User: The target is Regulator, a protein from Pseudomonadota, with this sequence: MAAYQFDDRNTRWNTLGGFQHLAYSILNIDEARLTADVLFKFAANQKIALHRHMALNNTFVIQGEHRLYEPDGRLKEVRPVGSYTSSPANPAPHREGGGDQDVVILFSIRGNDGVLYEVLDDDQNTIATISMQDLAALYQLQQEQARSTTVTATSS

The starting minibinder is: MKEKLEELTYEKGKFKAILEVSGSLGGKSYFVEYYIYKKRKNNKKYLGIKFYVIRKDDPKVKEKIEEIKKEAKEKFEKIVKKQ

Structure prediction before any mutation:
């Protein structure tokens, strides 16, 4: 039986400078309830930058496997396709990545009015932060760019 | 489609900062991002990354972009000095 492959033909993947080995697509922002639904794609055989989750993240692995690593790169956990995990905010930093193939994950974020993710360098100094306001701004930009794209639908 | 409208670069030794202002012709927003890094043999060590989305019809848009440029330069100088 073939493994499930996420059909991303209608997904707009975005990147940000300096955030290596990841892409995202924002599906929904609910600012009144401080929630966000984001697709993340982490590159195969790579690790994204060291970071902390400052809010509750509910994750569902859509494709591939979700590998989590200690700051030093030792493998900490593997979440296979189809797994759902509810992870409270945790000040202990980690790295994340895909397996032998890119991993696609739904992150359903139960946020707050502060920082959701804190990105760190090797010495654990903060180099970037992502807030709910930042996600809302990125979502606005994503929607503006999508309006300029012609989507061909096949009905035959 | 996002087009680069402006780019500023600061460089001292192995340290570099890049600030980009971008936006689409029909879009309602500018995207301003900057990142600061130290060059290494085979990669970049990122030391600071920040971005902003600013509406084109914001009456303070020009002032806000100039404030971000100042922020990026000051952060770059502070990082270079810290060693």
């Amino acid at each position: 039986m073939a493994a499930y492959q996420f059909d991303d033909r209608n997904t707009r993947w975005n990147t940000l400078g300096g955030f290596q080995h990841l892409a995202y697509s924002i599906l929904n922002i609910d600012e009144a309830r401080l929630t966000a639904d984001v697709l993340f794609k982490f590159a195969a055989n790579q690790k994204i930058a060291l970071h902390r989750h400052m809010a509750l993240n509910n994750t569902f692995v859509i494709q591939g496997e979700h590998r989590l690593y200690e700051p030093d790169g030792r493998l900490k956990e593997v979440r296979p396709v189809g797994s759902y995990t509810s992870s409270p905010a945790n000040p202990a930093p980690h790295r994340e990545g895909g397996g032998d193939q890119d991993v696609v994950i739904l992150f359903s974020i139960r946020g707050n009015d502060g920082v959701l993710y804190e990105v760190l360098d090797d010495d654990q100094n903060t180099i970037a932060t992502i807030s709910m306001q930042d996600l809302a701004a990125l979502y606005q930009l994503q929607q503006e760019q999508a309006r300029s794209t012609t989507v061909t639908a096949t009905s035959s | 489609m996002k087009e680069k409208l402006e780019e500023l670069t600061y460089e001292k030794g192995k340290f570099k900062a890049i600030l980009e202002v971008s936006g689409s012709l029909g879009g309602k927003s500018y995207f301003v991002e900057y990142y600061i890094y130290k060059k290494r043999k085979n990669n970049k060590k990122y030391l600071g990354i920040k971005f902003y989305v600013i509406r084109k019809d914001d009456p303070k848009v020009k002032e806000k972009i100039e404030e971000i440029k100042k922020e990026a330069k000051e952060k770059f100088e502070k990082i270079v000095k810290k060693q």

Where do they meet?

Model: The binder's third and fourth strands cover a site formed by the target's L16–F19 loop, the strand around I127 and a helix carrying A137, L138, L141 and E144. The target's acidic D121–D123 loop lies at one edge. All structures and outcomes here are computed, and none has been checked by experiment.

User: What does L47→F do to the starting binder?

Model: L47, on the fourth strand, grazes target D121 and I127. The mutant comes out level in the prediction and is not kept. Phenylalanine only brushes I127, so its extra bulk seems to go unused.

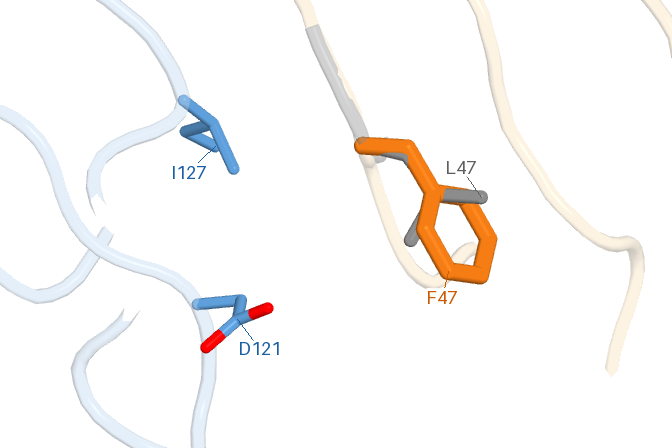
L47→F near target D121 and I127, with the old side chain gray, the new one orange and target residues blue. Only one of the repeated predictions is pictured each time, with dashes for its possible hydrogen bonds; the text goes by what most predictions agree on, which may be fewer bonds.

User: And F51→M?

Model: F51, on the same strand, rests against target L16, I130, D134 and L138. The substitution is predicted to weaken binding. Methionine keeps L16 and L138 and reaches target F19, but loses I130 and D134, suggesting that the ring spans this patch better.

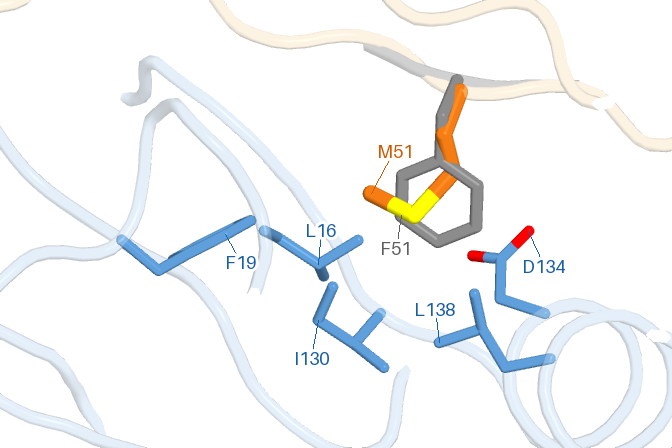
F51→M among target L16, F19, I130, D134 and L138.

User: What about F51→R, against that same patch?

Model: This mutant is far inferior by the score, with no reliable bound arrangement. Burying a charge among mostly nonpolar side chains is probably too costly.

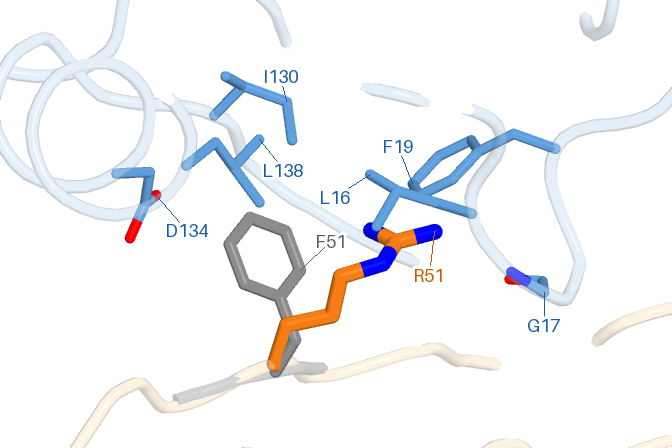
F51→R overlaid on the earlier pose, near target L16, I130 and L138.

User: Does L47→I matter, given leucine's slight contact with target D121 and I127?

Model: It is predicted to be tolerated, without benefit. Isoleucine skims target T126 and I127, and binder S24 meets target Q145, apparently adding little.

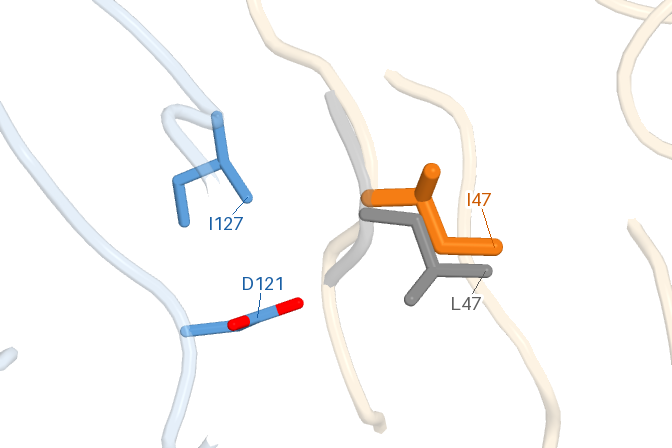
L47→I beside target D121 and I127.

User: How do M1→Q and L47→H fare together?

Model: M1, in a loop, grazes target S148, and L47 has the same light contacts as before. Predicted binding is essentially unchanged. Glutamine brushes target T149 and histidine target T126 and I127, so both side chains look peripheral.

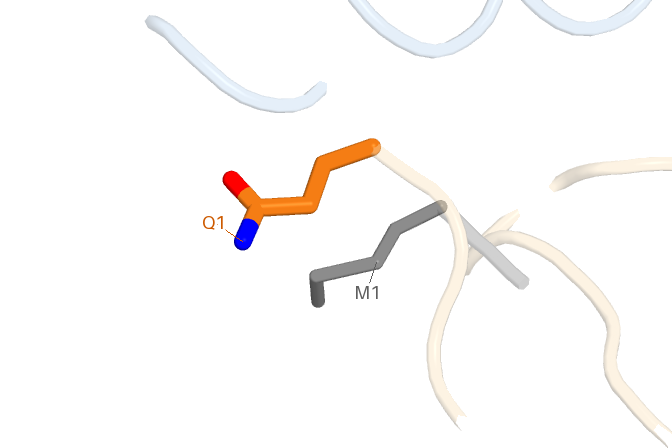
M1→Q, with no target residue close enough to draw.

User: What about K2→L with I49→P?

Model: Loop residue K2 just reaches target Q145. I49 lies against target G18 and F19 and forms a backbone-to-backbone hydrogen bond with target I127. The mutant comes out far behind in the prediction, without a dependable placement. Proline lacks an amide hydrogen and suits strands poorly, making it the likelier cause, though the pair does not isolate it.

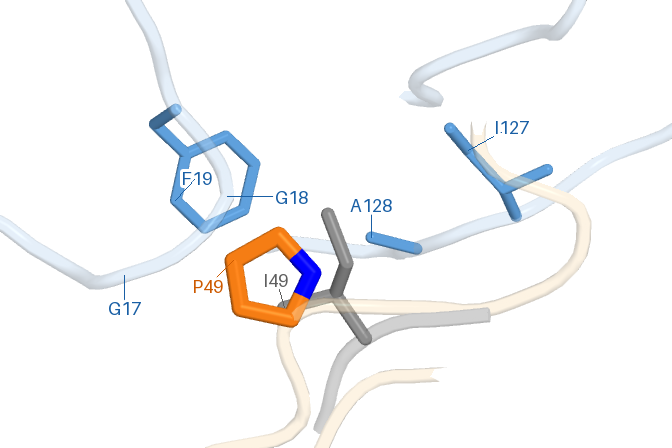
I49→P overlaid on the earlier pose, near target G18, F19 and I127.

User: And K2→R with V53→T?

Model: K2 grazes target Q145, while V53, on the fourth strand, sits against target A137. This is expected to be a weaker binder. Arginine gains contact with target L141, and threonine still meets A137. A hydroxyl may suit that nonpolar spot poorly, but either substitution could be responsible.

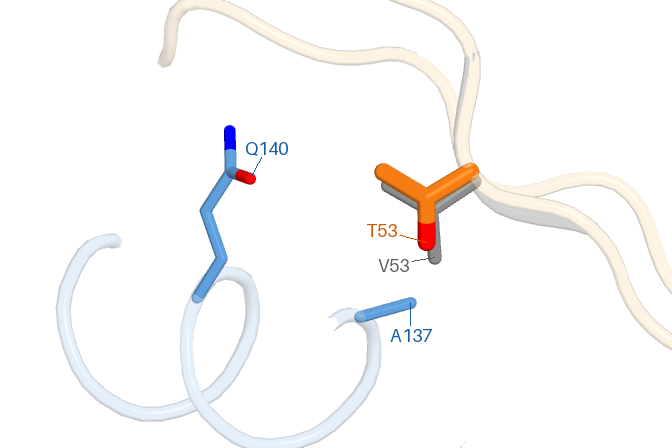
V53→T beside target A137 and Q140.

User: What does R40→P do?

Model: R40, in a loop, has only a glancing contact with target D122. The mutant ties by the score. Proline makes no lasting contact, and the salt bridge from binder K45 to target D123 disappears, which suggests that neither interaction contributes much.

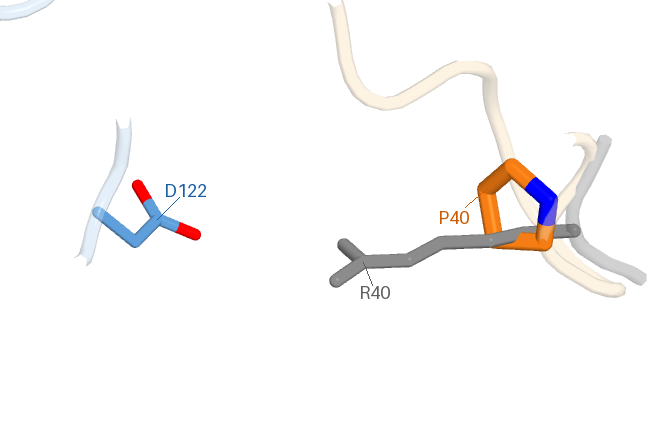
R40→P near target D122.

User: How about V53→Y, where valine meets target A137?

Model: It is predicted to be severely damaging. Tyrosine touches target A137 and Q140 and hydrogen-bonds to E144, so the contacts do not explain the result. Perhaps the position needs valine's compact, nonpolar shape.

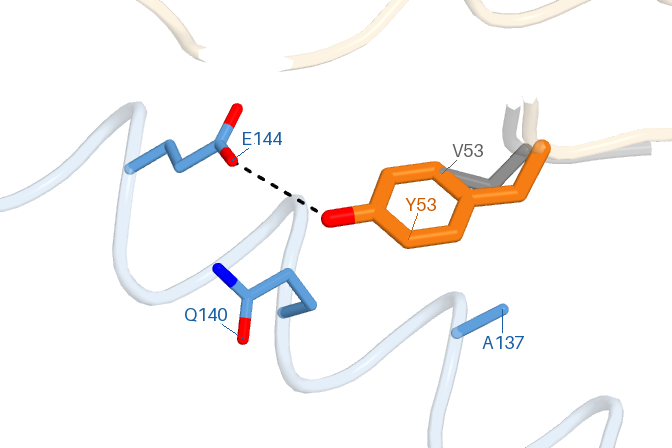
V53→Y with target A137, Q140 and E144.

User: And Y35→V?

Model: Y35, on the third strand, has no consistent target contact. The mutant comes out ahead in the prediction and replaces the start as the best design so far. Valine lightly touches target G17 and G18, and binder E33 now rests on G17. A smaller, strand-favoring residue may let the sheet settle against this loop.

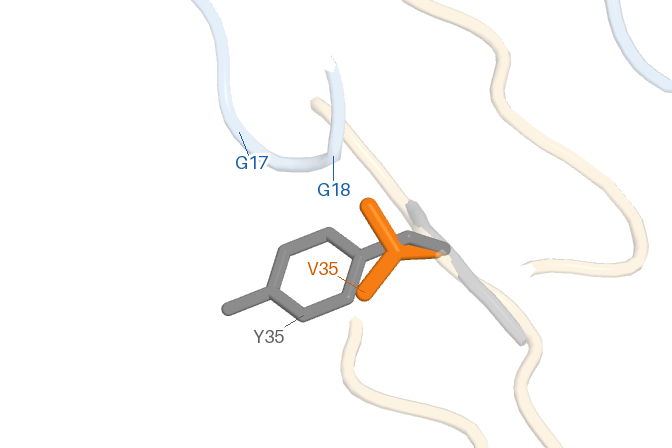
Y35→V near target G17 and G18.

User: With V35 carried forward, what does L47→P do?

Model: Here L47 skims target D121, T126 and I127. The substitution is predicted to weaken binding greatly, and no convincing complex emerges. Since phenylalanine, isoleucine and histidine are tolerated, the likely problem is proline distorting the fourth strand's backbone.

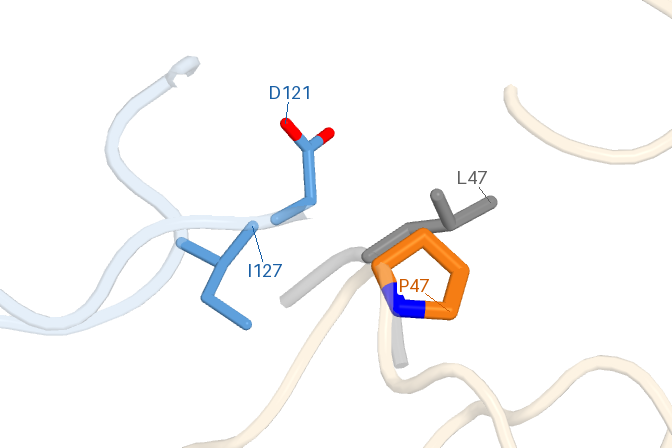
L47→P beside target D121 and I127.

User: What about K28→R with F31→W?

Model: Loop residue K28 has a backbone hydrogen bond to target E144 and lies near the like-charged target R147. F31, on the third strand, contacts target L16 and L141. By the score, the mutant is far inferior. Arginine keeps the hydrogen bond and tryptophan adds target L138, so lost contacts are no explanation. The larger ring may crowd the site, but its effect is not separated from arginine's.

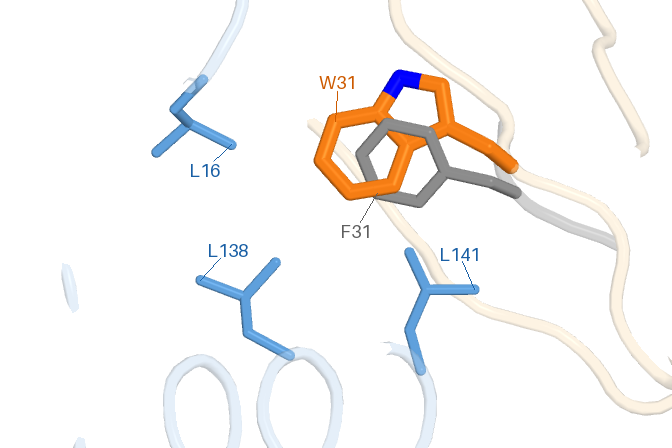
F31→W among target L16, L138 and L141.

User: And I49→M, where isoleucine meets target G18 and F19 and pairs with the I127 backbone?

Model: Binding is expected to stay about the same, so I49 remains. Methionine preserves those interactions and adds packing against target I127 and A128, while binder E33 loses its packing on target G17. The gains and loss may cancel.

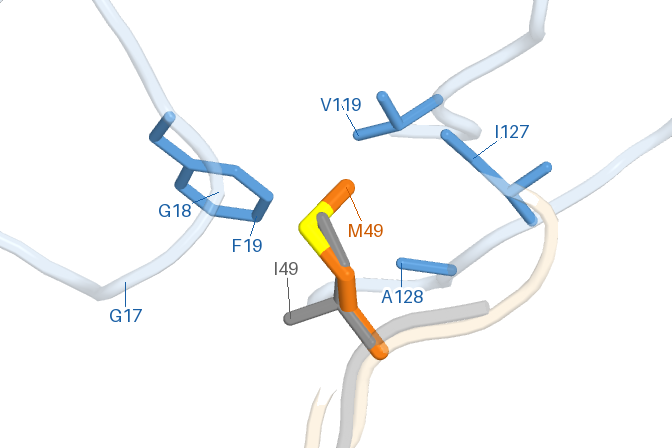
I49→M with target G18, F19, I127 and A128.

User: How does F51→R behave in the V35 design?

Model: F51 still covers target L16, I130, D134 and L138. The mutant again falls far behind in the prediction and cannot be placed reliably, consistent with a patch that rejects charge.

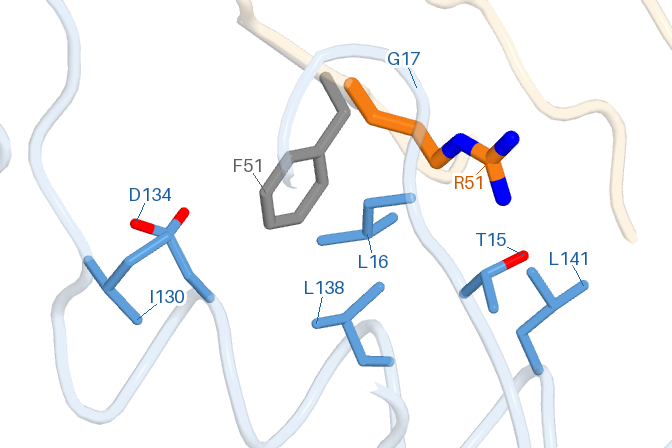
F51→R overlaid on the earlier pose, near target L16, I130, D134 and L138.

User: What happens with K2→P and E33→H?

Model: K2 brushes target Q145. E33, on the third strand, lies against target G17 and hydrogen-bonds to its backbone. The pair is predicted to be highly damaging, leaving no trustworthy bound structure. Histidine may break that hydrogen bond, or proline may disturb the start of the binder chain.

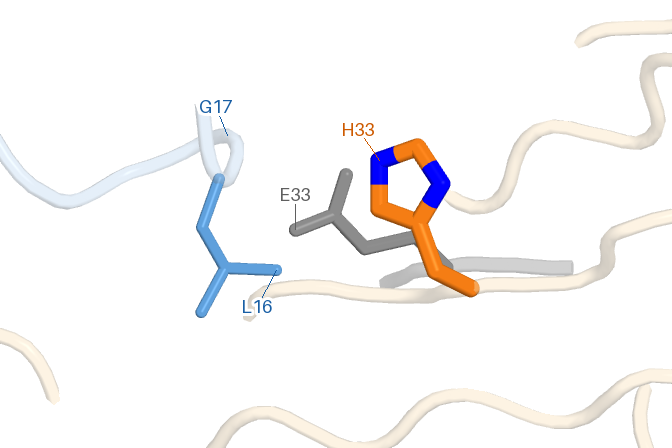
E33→H beside target L16 and G17.

User: And S29→H with Y46→F?

Model: S29 hydrogen-bonds to target Q140 and E144, and Y46 rests on target G18. The mutant is comparable by the score and is not adopted. Histidine lies against both helix residues and still bonds to E144, while phenylalanine meets target G18 and Q20. Each seems to do much the same job as its predecessor.

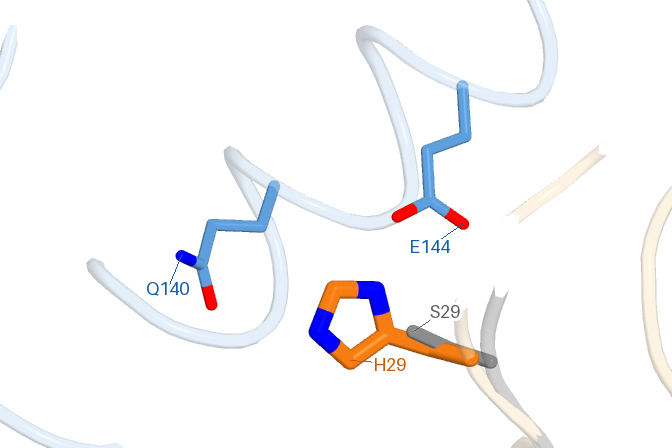
S29→H with target Q140 and E144.

User: What does F51→K do at the patch of target L16, I130, D134 and L138?

Model: This mutant is expected to be a much weaker binder, and its position on the target is unresolved. Like arginine, lysine probably brings charge where a nonpolar surface is needed.

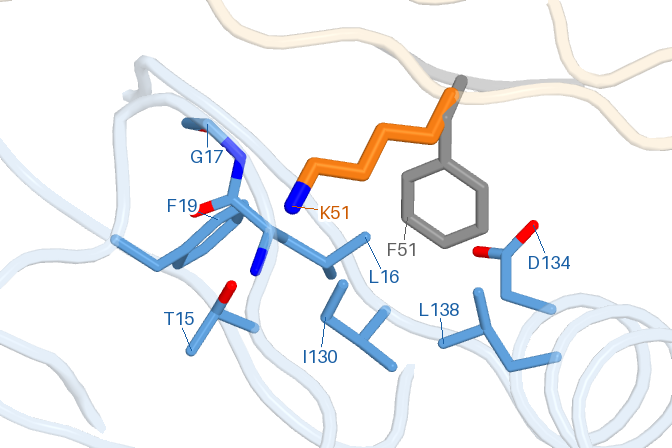
F51→K overlaid on the earlier pose, near target L16, F19, I130 and L138.

User: How about F31→L, where the ring contacts target L16 and L141?

Model: It is predicted to strengthen binding and joins V35 in the best design so far. Leucine keeps both contacts. Binder S24 gains a hydrogen bond to target Q145, while binder E33 loses its packing on target G17. A smaller hydrophobic side chain may fit more easily between the target leucines, in keeping with the tryptophan mutant.

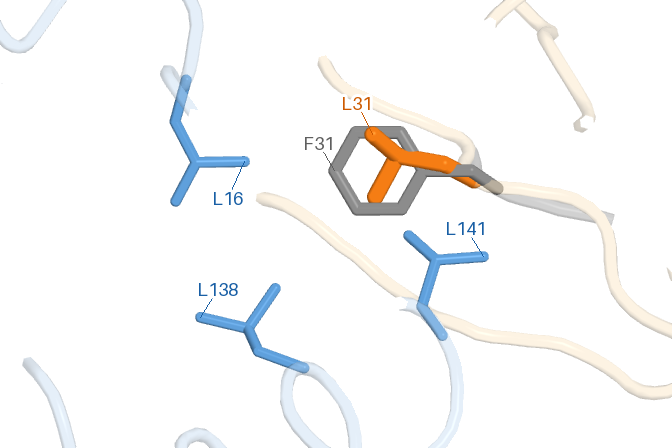
F31→L among target L16, L138 and L141.

User: And K2→L with K45→Y?

Model: K2 now grazes target T15. K45, on the fourth strand, contacts target D121 and forms a salt bridge with D123. The mutant is superior by the score, and both substitutions are kept. Leucine settles against target L141 and Q145, while tyrosine lies along target D121 and D122 and hydrogen-bonds to the D122 backbone. Binder M1 gains a backbone hydrogen bond to Q145 as binder S24 loses its bond there, and binder E33 packs against target L16 and G17. Added packing at both edges may explain the gain, though neither substitution can be credited alone.

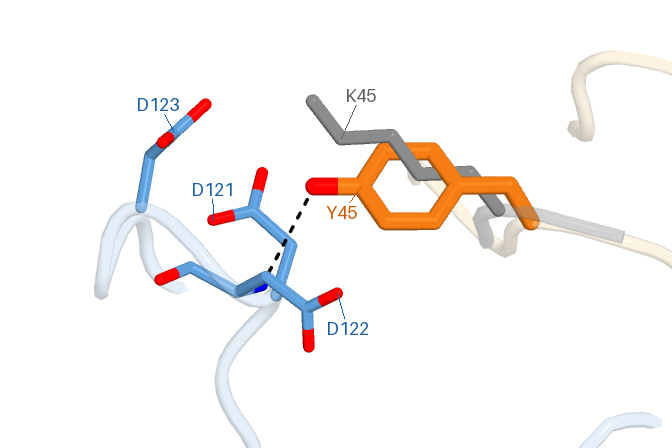
K45→Y beside target D121, D122 and D123.

User: Which design is best overall?

Model: It carries K2→L, F31→L, Y35→V and K45→Y, and comes out far ahead of the start in the prediction, with a confidently modelled interface. Its sequence is: MLEKLEELTYEKGKFKAILEVSGSLGGKSYLVEYVIYKKRKNNKYYLGIKFYVIRKDDPKVKEKIEEIKKEAKEKFEKIVKKQ

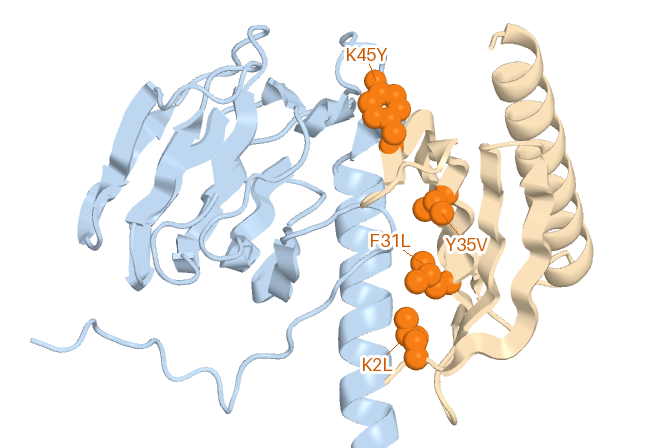
The whole final complex, target pale blue and binder pale orange, with side chains that differ from the start as orange spheres.

User: What does this target want from a binder?

Model: The predictions favor a hydrophobic center of well-matched sizes: phenylalanine at binder position 51 against target L16, I130 and L138, leucine at 31 against target L16 and L141, and valine at 53 against target A137. Position 49 accepts isoleucine or methionine, with its backbone paired to target I127.

Around that center, they favor valine at 35, glutamate at 33 bonding to target G17, and a hydrogen-bonding side chain at 29 facing target E144. Leucine at 2 and tyrosine at 45 are favored as a pair, while position 47 accepts varied side chains. They argue against positive charge at 51, a bulky ring at 53, probably tryptophan at 31, and proline within the fourth strand.